The target is glutathione peroxidase.

Target sequence: MTIYDYTATLENGETYSMEKYRGKVLVIVNTATKCGLAPQFEDLETIYETYHEKGLEVLGFPSNQFKQELSTSEEAGEACRLTYGVTFPMHEISKVNGDDANPIFSYLVKNTSGVLGSKIKWNFTKFLIDQEGNIVKRYAPKDSPKNMIEDINALLAKN

Starting binder: EPAYLRAFSPAERRVIRRHMRELRRRFKDPDDLERFLERVIASPDLSDETRLLINAAQIVLLYGDED

Backbone model:
Amino acid sequence: MTIYDYTATLENGETYSMEKYRGKVLVIVNTATKCGLAPQFEDLETIYETYHEKGLEVLGFPSNQFKQELSTSEEAGEACRLTYGVTFPMHEISKVNGDDANPIFSYLVKNTSGVLGSKIKWNFTKFLIDQEGNIVKRYAPKDSPKNMIEDINALLAKN
Amino acid sequence: EPAYLRAFSPAERRVIRRHMRELRRRFKDPDDLERFLERVIASPDLSDETRLLINAAQIVLLYGDED
Repeated sequence: MTIYDYTATLENGETYSMEKYRGKVLVIVNTATKCGLAPQFEDLETIYETYHEKGLEVLGFPSNQFKQELSTSEEAGEACRLTYGVTFPMHEISKVNGDDANPIFSYLVKNTSGVLGSKIKWNFTKFLIDQEGNIVKRYAPKDSPKNMIEDINALLAKN
Repeated sequence: EPAYLRAFSPAERRVIRRHMRELRRRFKDPDDLERFLERVIASPDLSDETRLLINAAQIVLLYGDED
């Protein structure tokens, strides 16, 4: 199984196959708009704007599992756009831990090298995935998205 | 204001700072604070006061005694 075997559901309810991102570098992040770390949305947007045309996607997955999100997927997506200028795809609200977790996050947690079985600890956990679907690195909530830039550049240099 | 407070209104910042001071006094061991936070997250309480307490606890855990 790879990340491309999963489906994702946008904030508007539209479902799509992750296969569409084959060949792209992916940043996958769990988010919350009422969280003290929410300013990281701005750095993620800067990464998206800088690298999108070079083959990078940023995918935001809101969760209320830490009680820091709004009630509906539409409200969460709107808050990201209005408050933080987010233009990368935001998805439906889902859980990131437990039996009912979004399968994408269950996969990422289970398959992160050196961190097997380590659940999501807080909002703004970031995963970097290479052009072939390999999970390259997991970044902790307090790690600024700027810490990903060197690794992103290295991956995109292979294009 | 620190980056982790910019997301909050002035009223919310006052509540968060009060909780941060109280949590720093009560929990000298970060592991004890983390266990406390896990219990609060697991509760059914969805109030704004609980949301702000959770933010304050995470700020203390992430940044320690940083002012």

All structures and binding outcomes here are computed predictions, with no experiment behind them.

## Design 1

For the V40A+P44D+Q58A variant, predicted binding deteriorates sharply. In the starting binder, Val40's backbone hydrogen-bonds to target Lys67, Pro44 grazes that lysine, and Gln58 rests against target Trp122. The variant cannot be placed reliably, so no single swap can be blamed. The start remains the incumbent.

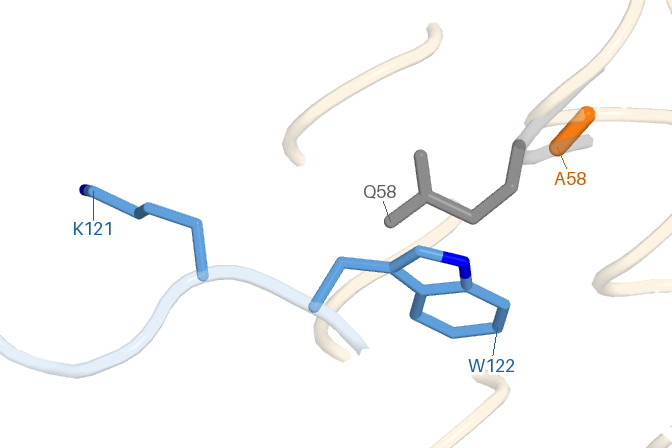
Q58A overlaid on the earlier pose near target Lys121 and Trp122, with the old side chain gray, the new one orange and target residues blue. Only one of the repeated predictions is pictured each time, with dashes for its possible hydrogen bonds; only those that persist from model to model count as bonds in the text.

## Design 2

The predicted effect of A7N is favorable. Binder Ala7, in a loop, only brushes target Cys35 and Tyr84. Asn7 hydrogen-bonds to Tyr84 and the backbone of target Thr33 and Cys35, so its amide probably satisfies polar groups that a methyl cannot. Binder Glu38 also gains a salt bridge to target Lys119. This becomes the incumbent.

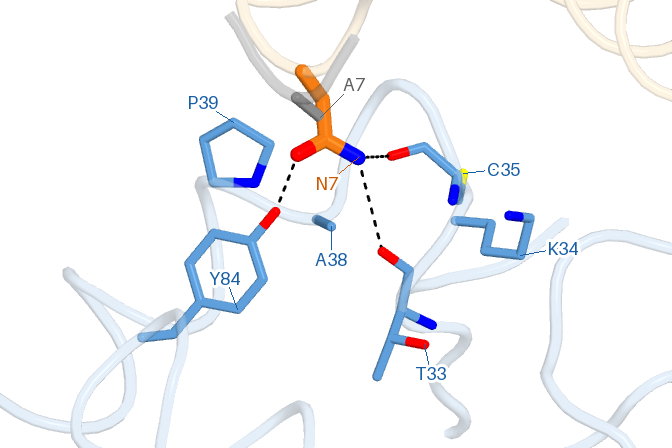
A7N with target Thr33, Cys35 and Tyr84.

## Design 3

If Q58A alone were made, binding would probably be compromised. Gln58, in the binder's third helix, lies against target Trp122, while Ala58 finds no stable partner and the binder docks differently. In this background, the longer side chain may help hold the orientation.

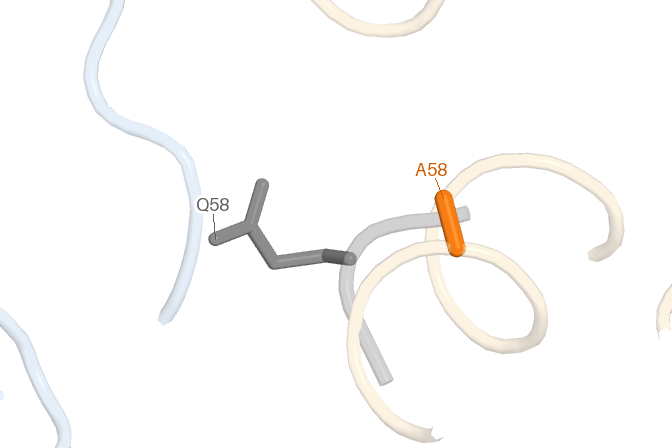
Q58A with the old binder overlaid on the new pose and no target residue close enough to draw.

## Design 4

With I41V+R51K+N55S introduced, predicted affinity falls steeply. In the incumbent, Ile41's backbone bonds to target Lys67, Arg51 contacts target Lys34 and Gln68, and Asn55 hydrogen-bonds to target Gln68 and the Gly36 backbone. Each swap looks conservative, but together they leave no dependable docking model.

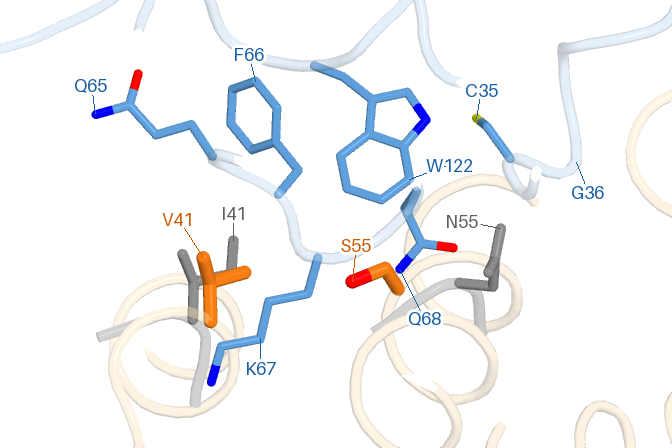
N55S and I41V overlaid on the earlier pose near target Gly36, Lys67 and Gln68.

## Design 5

For E38D+N55Q+Q58A, modelled binding deteriorates badly and the binder shifts. Its residue 38 switches its salt bridge from target Lys119 to Lys121. Gln55 sits against target Phe66, giving up Asn55's hydrogen bonds, and Ala58 loses target Trp122. Q58A alone also moves the binder, so it may contribute here.

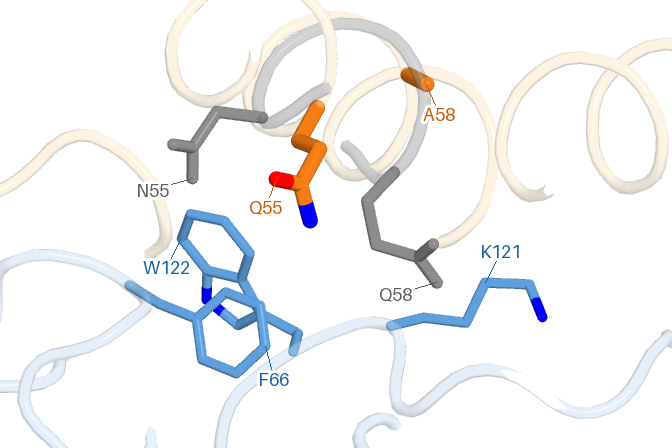
N55Q and Q58A near target Phe66, Lys121 and Trp122, with the old binder overlaid on the new pose.

## Design 6

A3E+L37K+L46D comes out as favorable for predicted binding. Binder loop residue Leu46 leans on target Lys67, whereas Asp46 forms a salt bridge with it, a plausible source of the gain. Binder Lys37 just reaches target Lys121 and Trp122, and Glu3, like Ala3, skims target Gly36 and Pro39. The swaps are not tested separately, and all carry into the new incumbent.

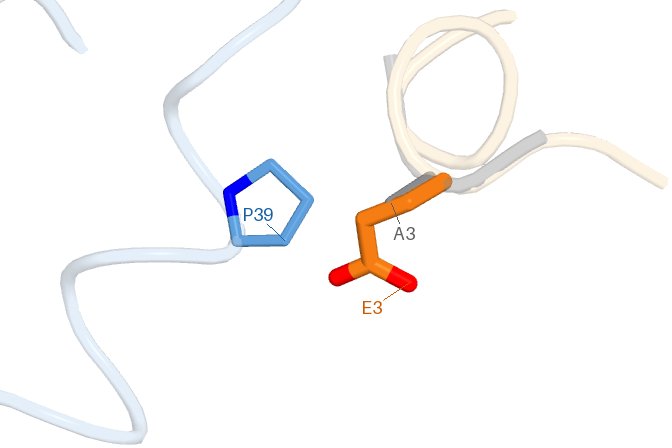
A3E beside target Pro39.

## Design 7

If D48E+N55Q were made, binding would probably be about the same. Binder Glu48 reaches target Lys34 for a salt bridge that Asp48 lacks. Binder Gln55 keeps the hydrogen bond to the target's Gly36 backbone but drops the one to Gln68. Gain and loss may cancel, and the incumbent stays.

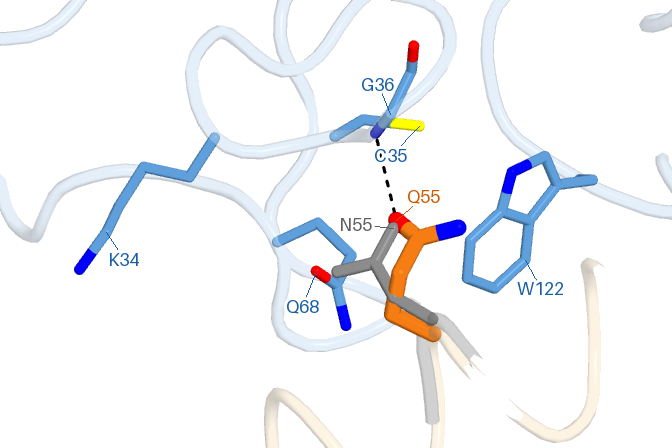
N55Q with target Gly36 and Gln68.

## Design 8

With N55D+Q58Y+Y63F, predicted affinity drops a long way. Binder Asp55 loses the hydrogen bonds to target Gly36 and Gln68, perhaps because a carboxylate cannot donate as an amide does. Binder Tyr58 touches target Leu37 as well as Trp122, and Phe63 stays against target Lys142, as Tyr63 does.

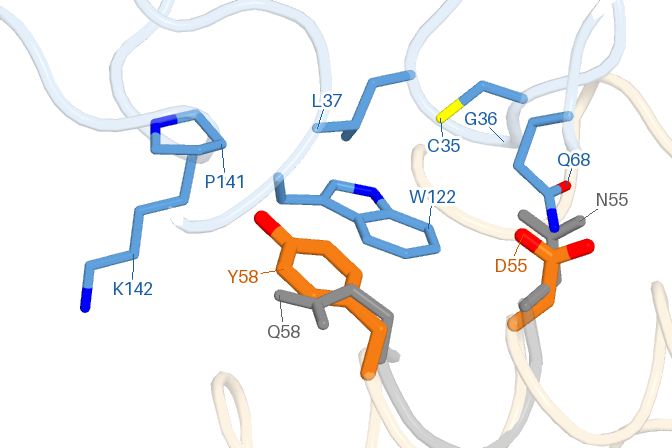
N55D and Q58Y with target Gly36, Leu37, Gln68 and Trp122.

## Design 9

For Q58A+Y63F, binding probably improves. Binder Phe63 keeps target Lys142 and adds target Leu37, a suitable neighbor for a nonpolar ring. Ala58 now holds contact with target Trp122. Binder Leu62 also gains target Pro141, and Lys37 bonds to the target's Lys121 backbone.

Since Q58A alone hurts the prediction in design 3, its effect seems to depend on Phe63 or the swaps adopted in between. This is the new incumbent.

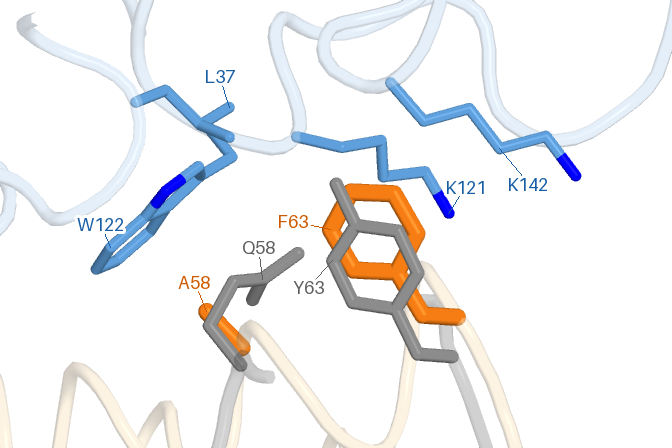
Y63F and Q58A with target Leu37, Trp122 and Lys142.

## Design 10

The computed effect of E3F+S43V+R51V is strongly unfavorable. Binder residue 3 moves from target Pro39 to Leu37. Val43 and Val51 retain their backbone bonds to target Lys67 and Gln68, but Val51 loses Arg51's contact with target Lys34. Binder Asn7 also loses its bonds to the target backbone, so the damage may extend beyond the swapped sites.

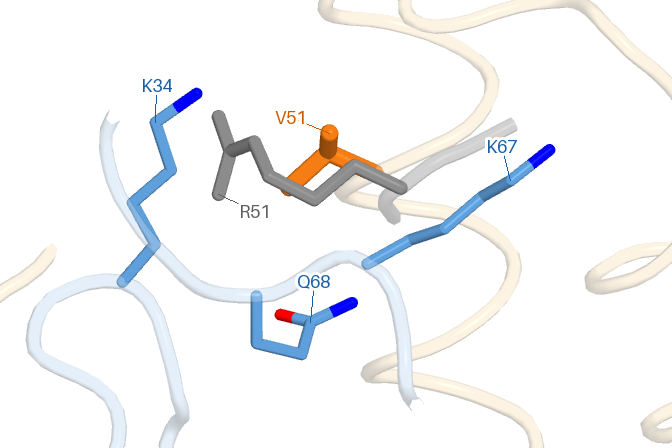
R51V with target Lys34, Lys67 and Gln68.

## Design 11

If R6K+R51K+L62V were made, binding would probably be severely compromised. Binder Arg6 lies against target Pro39 and pairs with target Glu42, while Lys6 does neither. Binder Lys51 loses target Lys34, and Val62 keeps target Lys142 but loses Pro141. Preserving charge or hydrophobicity seems insufficient when reach and shape change.

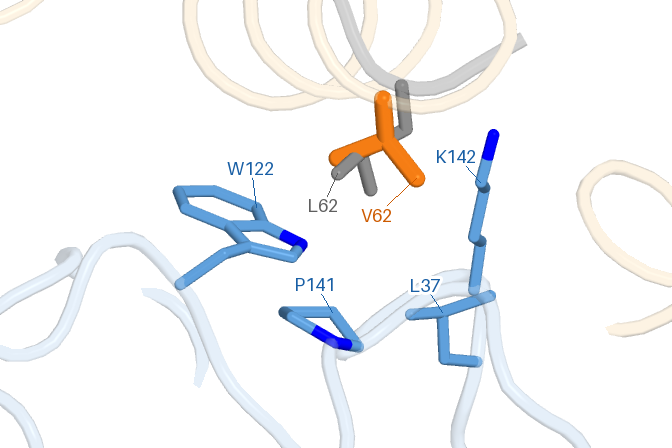
L62V with target Pro141 and Lys142.

## Design 12

With Y4L+K37R introduced, modelled affinity falls heavily. Binder Arg37 bonds to the target's Lys121 backbone just as Lys37 does, and Leu4, like Tyr4, makes only glancing contact around target Gly36. Binder Glu3 slips off target Pro39, but the contacts hardly explain so large a drop.

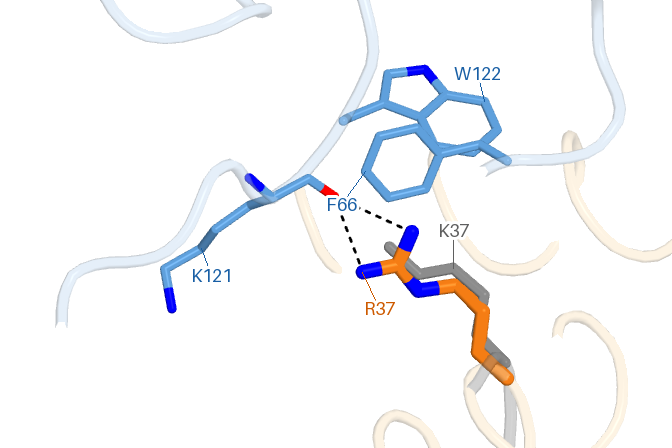
K37R with target Lys121 and Trp122.

## Design 13

For F8N, binding probably deteriorates. Binder Phe8 covers target Gly36, while Asn8 has no lasting contact. Binder Asn7 loses its bonds to the target backbone, and Asn55 its bond to target Gln68. The ring probably lies well against the glycine and steadies these nearby hydrogen bonds.

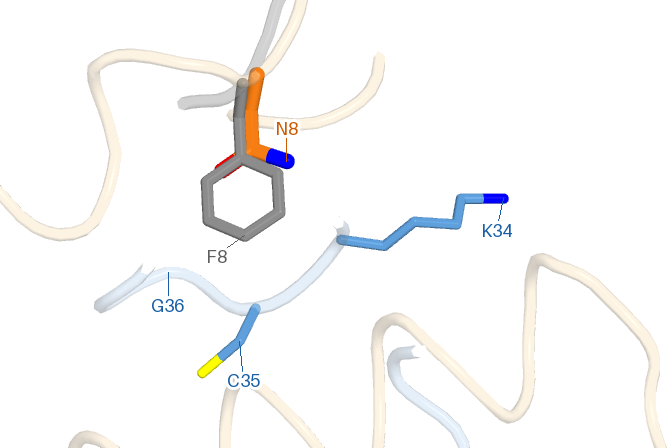
F8N with target Lys34, Cys35 and Gly36.

## Design 14

K37Y is predicted to be strongly unfavorable. Binder Tyr37, in the second helix, keeps the bond to the target's Lys121 backbone and adds contact with Trp122. Despite some other gains, binder Arg6 loses its salt bridge to target Glu42, and Ile41 its backbone bond to target Lys67. The bulkier side chain may nudge the binder out of register.

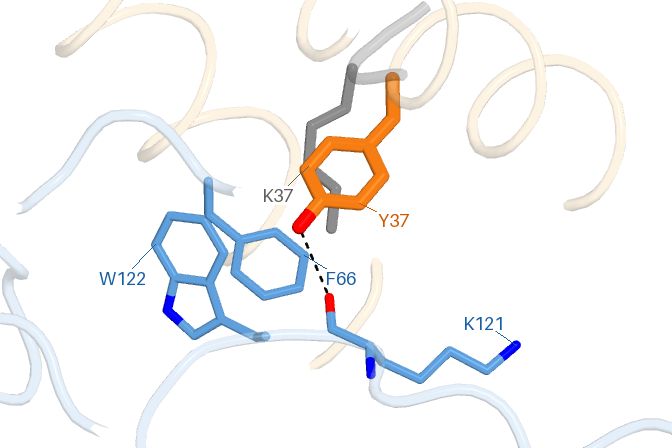
K37Y with target Phe66, Lys121 and Trp122.

## Design 15

If R6A+A58L were made, binding would probably be greatly weakened. Alanine cannot replace binder Arg6's salt bridge to target Glu42, and Leu58 adds bulk where Ala58 already meets target Trp122. Either could matter, but the model finds no trustworthy placement to check.

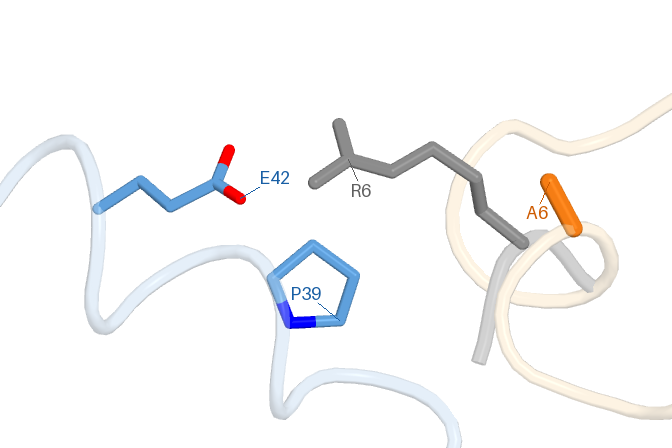
R6A overlaid on the earlier pose near target Pro39 and Glu42.

## Design 16

With E38D+R51M+N55D, predicted affinity falls sharply. Binder Asp38 keeps the salt bridge to target Lys119, but Met51 trades target Lys34 and Gln68 for Lys67. Binder Asp55 again lacks Asn55's hydrogen bonds, and Asn7 loses its hold on the target backbone. These polar losses probably outweigh the new contacts that binder Tyr4 makes with target Gly36 and Leu37.

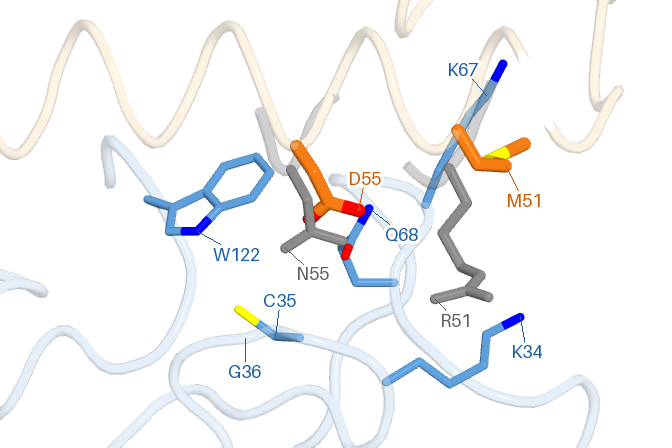
N55D and R51M with target Lys34, Gly36, Lys67 and Gln68.

## What the target wants

The best overall is design 9, carrying A3E+A7N+L37K+L46D+Q58A+Y63F. Its predicted binding is far better than the start's, with a confidently modelled interface.

Final binder: EPEYLRNFSPAERRVIRRHMRELRRRFKDPDDLERFKERVIASPDDSDETRLLINAAAIVLLFGDED

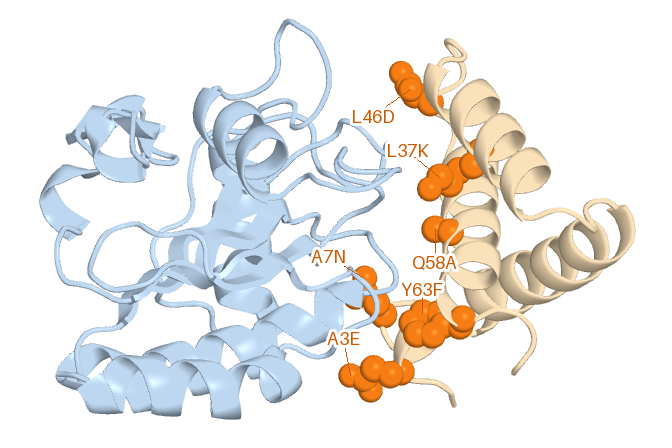
The final complex, with the target pale blue, the binder pale orange and side chains that differ from the start as orange spheres.

The predictions favor amides at binder positions 7 and 55, bonding to the target's Thr33–Gly36 backbone, Tyr84 and Gln68, with Phe8 covering Gly36. Single swaps give the clearest support for Asn7 and Phe8.

They also favor complementary charges: binder Arg6 for target Glu42, Glu38 for target Lys119, and Asp46 for target Lys67, which the binder's backbone also grips. Binder Lys37 reaches the target's Lys121 backbone. The favored nonpolar contacts put binder Ile54 and Ala58 against target Trp122, and Leu62 and Phe63 against target Pro141, Lys142 and Leu37. Ala58 is supported only alongside Phe63 in the later background.

Avoid tyrosine at binder position 37 and asparagine at 8. Be wary of Asp55 and of replacing Arg6 or Arg51, even though Arg51 sits near the like-charged target Lys34. Every design with those changes is predicted to bind far worse, though each also carries other swaps.